The target is the sulfur relay protein TusB/DsrH from Halieaceae: MLLHTLNAGSSTDSFRDCLRSSQSGDAIVLLGDGVYCALANSAARQALDDCPARLLALASDVFAAGIADRVGDVALIDMDAFVALSEFYPRQLAWY

The starting binder is a nanobody (VHH): EVQLVESGGGLVQAGGSLRLSCVASGITIKDDIMAWYRQPPGNERDWVATIVRDKTSYADSVKGRFTVSRDNAKNTLYLQMNSLEPEDTATYYCWDIDNKIWGQGTLVTVSS

Predicted starting complex, target first:
């Protein structure tokens, strides 16, 4: 079980490699520039929704990007909840 | 059948309080990542809160006024809403992120 943090846009190798590496039981947390991948009705969002990993985004980064109204039903977490989530996963990969 | 059923909504005056319940059946929510969303009339769903184990995250608009809790013995997620404002008027939905199940929603109307 892996926790992936994705801080990269959908046109990057990091995005593609993150999705290809994900498995059932994994989580992907979008943060930084990665939050734009969650935009509703985008090819990136479709790819993430098709991914077996659960999808979350860091709330502060989503709101700072001004896209909270446009990401649809993505689960948002603050930093304290992100830390709590990370304690479930013995391994973590950072994609940027 | 697997379902989440919200209840506890209703009409309340500004400044009042309500507690919403989300009862799960057919699944156990004990360790699930769960969230509350709300849909104001004529608008898209807005994030309210997320619970990860014993940690909770809140939208800024509800922070300090709303509290999420979970009762594993009752297989129930709660949303305690205090100091309600007319802007809190919405249909409130419970979401189990791990099982990808939404409830049907419960309407909260806050009058000024």
């Amino acid at each position: 079980m892996l926790l992936h943090t994705l801080n990269a846009g959908s046109s990057t190798d990091s995005f593609r490699d993150c999705l290809r590496s994900s498995q059932s039981g994994d989580a992907i947390v979008l943060l930084g520039d990665g939050v734009y991948c969650a935009l509703a009705n985008s090819a990136a969002r479709q790819a993430l929704d098709d991914c077996p990993a659960r999808l979350l985004a860091l709330a502060s980064d989503v709101f700072a990007a001004g896209i909270a109204d446009r990401v649809g039903d993505v689960a948002l977490i603050d930093m304290d909840a992100f830390v709590a989530l990370s304690e479930f996963y013995p391994r973590q990969l950072a994609w940027y | 059948e697997v379902q989440l059923v919200e209840s506890g909504g209703g009409l309340v005056q500004a400044g009042g309080s309500l507690r919403l319940s989300c009862v799960a059946s057919g699944i156990t929510i004990k360790d699930d990542i769960m969230a509350w969303y709300r849909q104001p009339p004529g608008n898209e769903r807005d994030w309210v809160a997320t619970i990860v184990r014993d940690k909770t995250s809140y939208a800024d608009s509800v922070k300090g006024r709303f509290t999420v809790s979970r009762d594993n013995a009752k297989n129930t997620l709660y949303l305690q809403m205090n100091s309600l404002e007319p802007e809190d008027t919405a249909t409130y939905y419970c979401w189990d992120i791990d099982n990808k199940i939404w409830g049907q929603g419960t309407l909260v109307t806050v009058s000024s």

Residues are numbered sequentially along each chain, not by an antibody scheme. None of these binders has been made or assayed, so every structure and outcome is a prediction.

The site centres on a target loop running from Asp73 to Asp78, flanked by a strand carrying Arg54 and Leu56 and a helical patch around Ala81, Ala84, Leu85 and Phe88. The nanobody meets the loop with framework, CDR2 and CDR3 residues, the patch with CDR2, and the strand with CDR1 and CDR3. Each variant is compared with the baseline, the best design so far.

## Variant 1: I97F

I97F scores far below the baseline. In CDR3, the binder's Ile97 rests against target Ala75, whereas the Phe variant has no reliable pose. A rigid ring may fit poorly here without some compensating interaction.

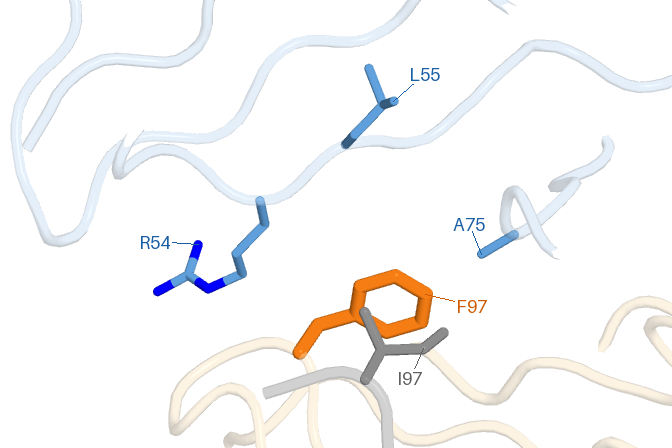
I97F beside target Arg54, Leu55 and Ala75, with the old side chain gray, the new one orange and the target blue. These views use one predicted model apiece and draw its polar contacts as dashes; the text follows the consensus of the predictions, so the two can differ.

## Variant 2: S57M

The predicted effect of S57M is strongly negative. The binder's Ser57, in CDR2, lies against target Ile77 and Asp78 and hydrogen-bonds to both the backbone and side chain of Asp78. Met is longer and lacks a hydroxyl, which may explain why no dependable complex emerges.

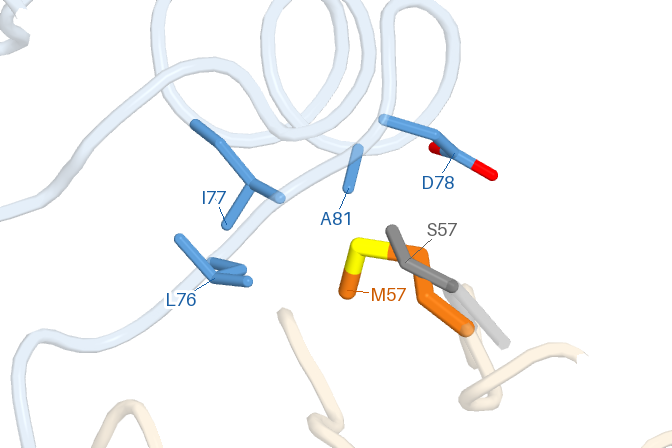
S57M with target Leu76, Ile77, Asp78 and Ala81.

## Variant 3: V52I+R53F+D98E

V52I+R53F+D98E scores well below the baseline. The swaps alter the binder's Val52, on target Ala81, Ala84 and Leu85; its Arg53, on Phe88; and its Asp98, salt-bridged to Arg54. The resulting pose is uncertain, and no swap can be singled out.

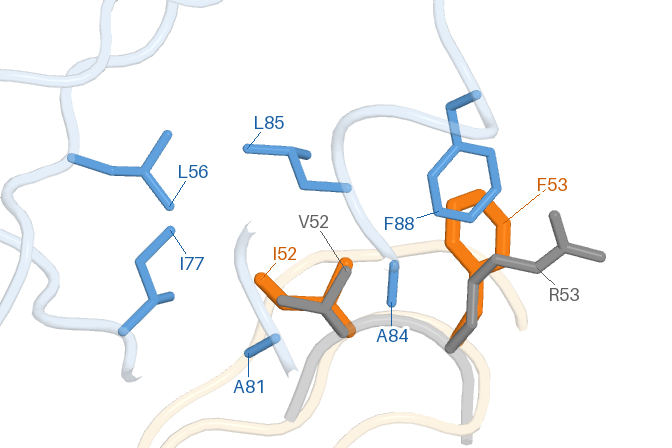
V52I and R53F, overlaid on the earlier pose, with target Leu56, Ile77, Ala81, Ala84, Leu85 and Phe88.

## Variant 4: N99D

N99D scores about level with the baseline, which stays unchanged. Neither Asn nor Asp at this CDR3 position keeps a steady hold on the target, so the added charge apparently has no partner.

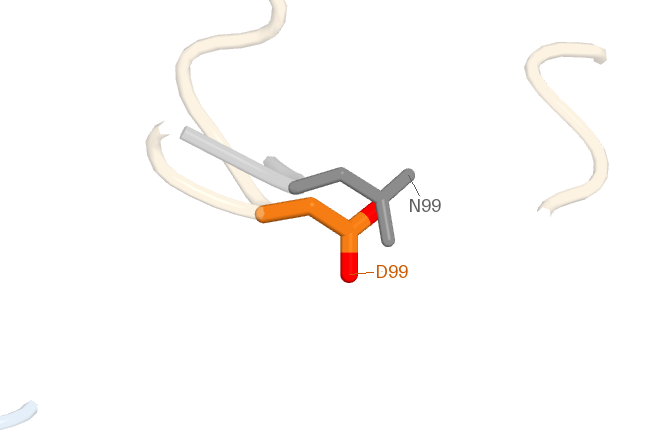
N99D, with no target residue near enough to draw.

## Variant 5: S57N

For S57N the predicted effect is strongly negative, and the binder cannot be placed with confidence. Asn can form hydrogen bonds, but its larger amide probably cannot reproduce those of Ser with target Asp78. Polarity alone seems insufficient.

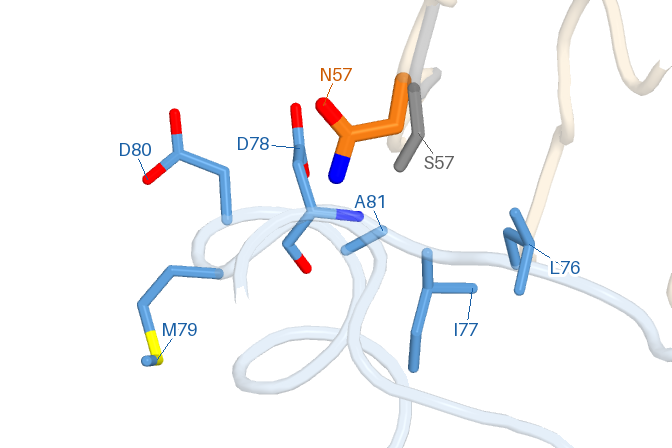
S57N, overlaid on the earlier pose, with target residues Leu76 through Ala81.

## Variant 6: I33D+S57N+D98V

I33D+S57N+D98V also scores far below the baseline, with no trustworthy pose. The binder's Ile33, which touches target Arg54 and Leu56 from CDR1, becomes charged, while position 98 gives up the acid that pairs with Arg54. Because S57N is so costly alone, little can be learned about the other two swaps.

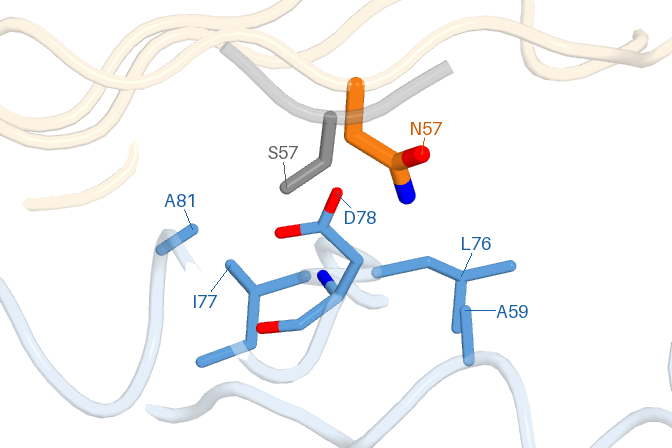
S57N with target Ala59, Leu76, Ile77, Asp78 and Ala81.

## Variant 7: I97Y

I97Y scores above the baseline and replaces it. Where Ile touches target Ala75, Tyr lies against Arg54 and hydrogen-bonds to the backbone of Leu55. Phe lacks only the hydroxyl, so that bond plausibly makes the ring worthwhile. The backbone of binder Asp31 also gains a hydrogen bond to Arg54, although Thr50 loses its packing on target Ile77, and Val52 on Ala84 and Leu85.

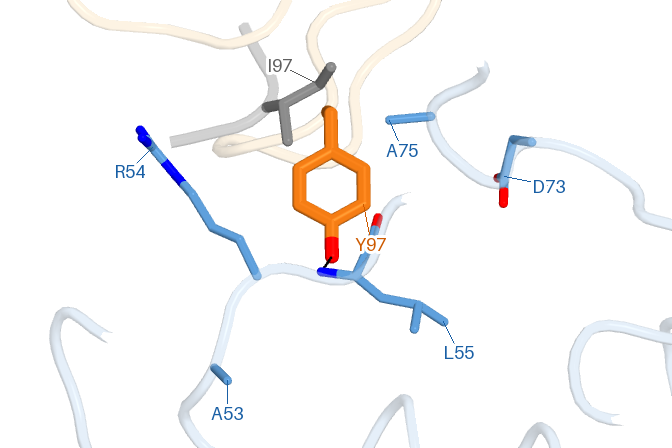
I97Y with target Ala53, Arg54, Leu55, Asp73 and Ala75.

## Variant 8: V52D

V52D has a strongly negative predicted effect. The binder's Val52 only grazes target Leu56, Ile77 and Leu85; with Asp, the nanobody docks differently and this residue meets Phe88. A carboxylate is probably unwelcome among those hydrophobic side chains.

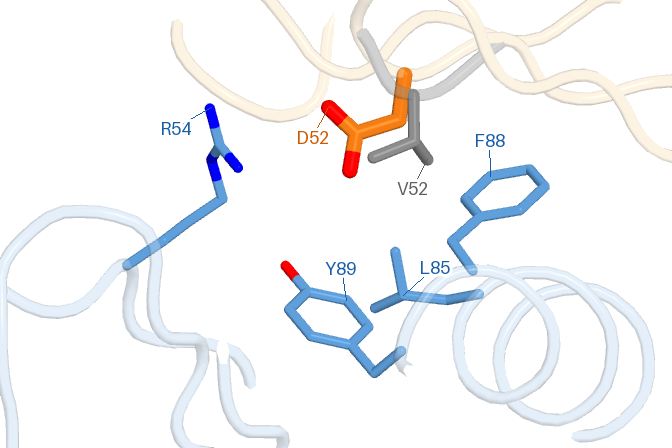
V52D, with the old binder overlaid on the new pose, near target Arg54, Leu85, Phe88 and Tyr89.

## Variant 9: I33S+R53Y+Y97L

I33S+R53Y+Y97L scores above the baseline, and all three swaps are carried forward. The binder's Ser33 trades packing on target Arg54 and Leu56 for a hydrogen bond to Arg54. Tyr53 keeps the Phe88 contact and also bonds to Arg54, removing a positive charge from its vicinity. Leu97 leaves Arg54 and Leu55 for Asp73 and Ala75.

Elsewhere, binder Val52 gains packing on Arg54, Lys55 reaches Leu85, and the Tyr58 backbone bonds to Asp78. Surrounding the target's arginine with hydrogen-bond partners may drive the gain, but this variant cannot apportion credit.

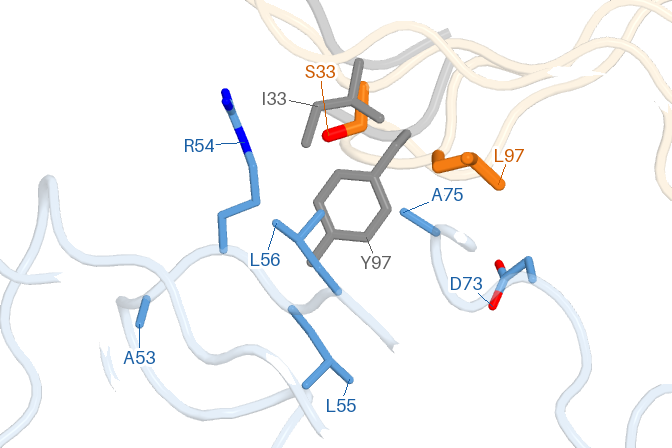
Y97L and I33S with target Ala53, Arg54, Leu55, Leu56, Asp73 and Ala75.

## Variant 10: D31S+S57G+L97S

D31S+S57G+L97S scores far below the baseline. Binder position 31 loses its backbone bond to target Arg54, Gly57 forfeits both bonds to Asp78, and Ser97 merely brushes Ala75. New contacts, including a salt bridge from binder Asp32 to Arg54, evidently do not compensate. Any of the three swaps could contribute.

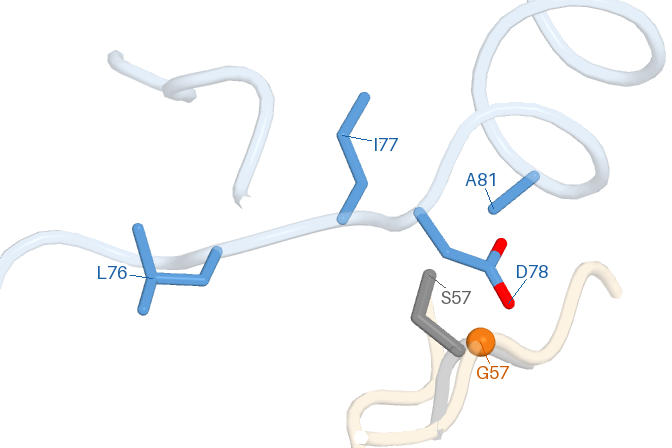
S57G with target Leu76, Ile77, Asp78 and Ala81.

## Variant 11: L97Y

The predicted effect of L97Y is negative. Tyr now lies along target Asp73, Val74 and Ala75, without its earlier bond to Leu55, and binder Lys100 loses a salt bridge to Asp73. The value of Tyr97 thus seems to depend on its neighbours: with Ser33 and Tyr53 present, Leu is favored.

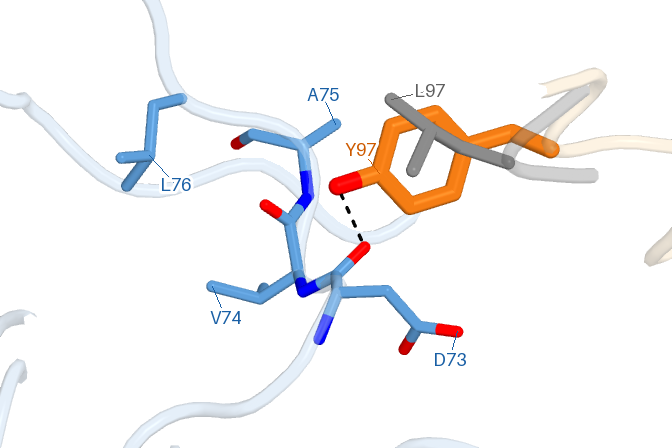
L97Y with target Asp73, Val74, Ala75 and Leu76.

## Variant 12: S33N

S33N falls far below the baseline in score. Asn keeps the hydrogen bond to target Arg54 and adds packing there, so its own contacts do not explain the drop. Its bulk may shift the binder, whose Thr50, Val52 and Leu97 lose their packing on Leu76, Arg54 and Asp73, respectively.

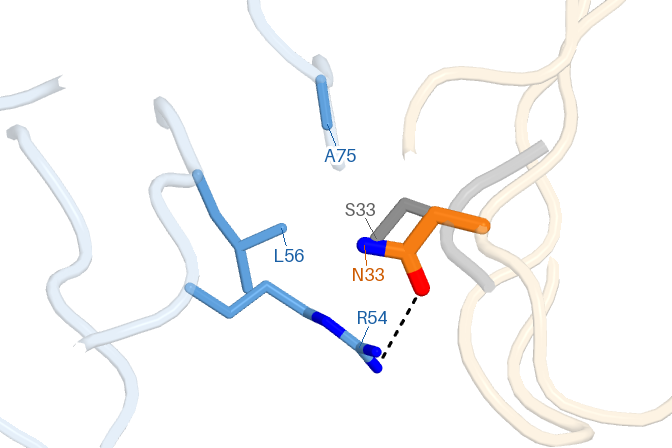
S33N with target Arg54, Leu56 and Ala75.

## Variant 13: Y53L

Y53L scores below the baseline. Leu touches more of the target's hydrophobic surface, adding Leu85 and Tyr89 to Phe88, but cannot hydrogen-bond to Arg54. The binder's Asp31 and Val52 lose their Arg54 contacts too. Tyr probably suits this position because it offers both a ring and a hydroxyl.

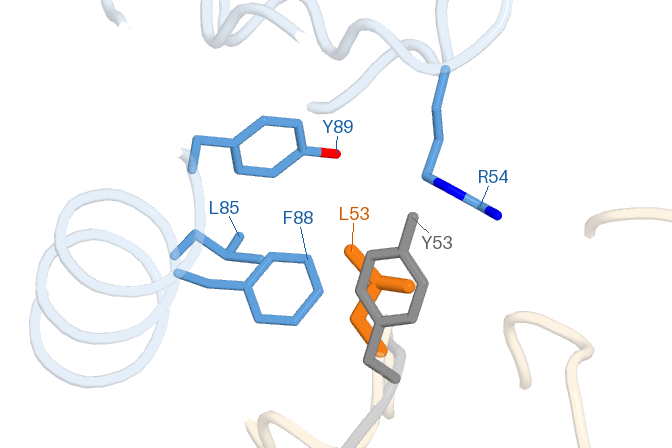
Y53L with target Arg54, Leu85, Phe88 and Tyr89.

## Variant 14: D32L

With D32L, the predicted effect is strongly negative. Both Asp and Leu at this CDR1 position only skim target Arg54, so direct contact offers little explanation. The acid may attract the arginine from a distance or support the loop's shape. The three packing contacts lost with S33N disappear again, despite a new salt bridge from binder Lys100 to target Asp49.

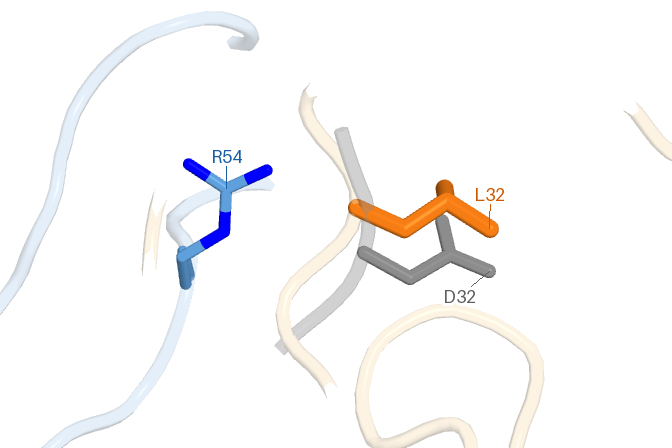
D32L with target Arg54.

## Variant 15: D31T+Y53E+S57R

D31T+Y53E+S57R scores far below the baseline and yields no convincing pose. Two swaps alter binder residues bonded to target Arg54, and the third replaces Ser57. Glu and Arg might seem natural partners for Arg54 and Asp78, but matching charges does not ensure a fit.

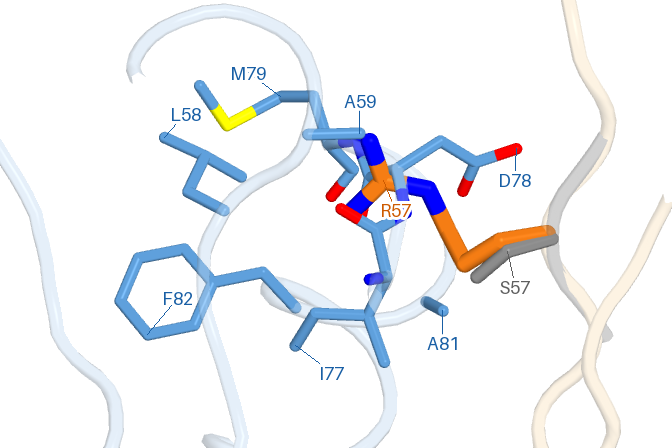
S57R, overlaid on the earlier pose, with target Leu58, Ala59, Ile77, Asp78, Met79, Ala81 and Phe82.

## Variant 16: Y53M+S57R+Y58N

The predicted effect of Y53M+S57R+Y58N is strongly negative, and the pose is again unresolved. The binder loses the hydroxyls that engage target Arg54 and Asp78, and Tyr58, whose backbone bonds to Asp78, changes too. S57R is a plausible culprit given the other swaps at that position, but it is never tried alone.

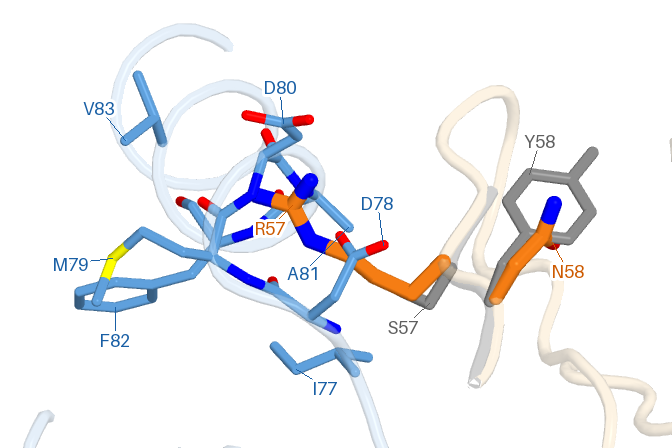
S57R and Y58N, overlaid on the earlier pose, with target residues Ile77 through Val83.

## The resulting design

Variant 9 is the best overall. It differs from the start by I33S+R53Y+I97L, scores far above it, and has a confidently modelled interface.

Its sequence is: EVQLVESGGGLVQAGGSLRLSCVASGITIKDDSMAWYRQPPGNERDWVATIVYDKTSYADSVKGRFTVSRDNAKNTLYLQMNSLEPEDTATYYCWDLDNKIWGQGTLVTVSS

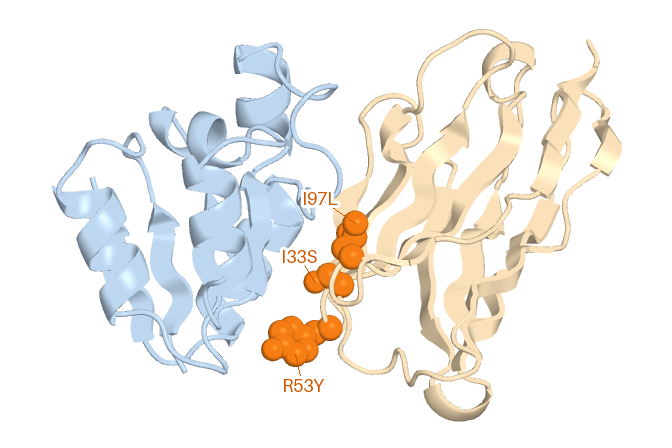
The final complex, with the target pale blue, the binder pale orange and the side chains that differ from the start as orange spheres.

## What the target wants

The predictions favor a binder anchored at two charged target residues. Arg54 takes hydrogen bonds from the binder's Ser33, Tyr53 and Asp31 backbone, plus a salt bridge from Asp98. Asp78 is held by Ser57, the Tyr58 backbone and Lys63. Small hydroxyl side chains are preferred at 33 and 57, and at 53 a Tyr that spans Arg54 and Phe88.

Packing completes the interface: binder Trp47 on target Ala59, Phe63 and Leu76; Thr50 on Leu76; Lys55 on the helical patch; and Trp95 and Leu97 at Asp73, which also pairs with Lys100. In this setting, position 97 favors Leu over Tyr.

The predictions argue against replacing Ser57, enlarging Ser33 to Asn, putting an acid at 52, exchanging Asp32 for Leu, or trading the hydroxyl at 53 for more hydrophobic contact.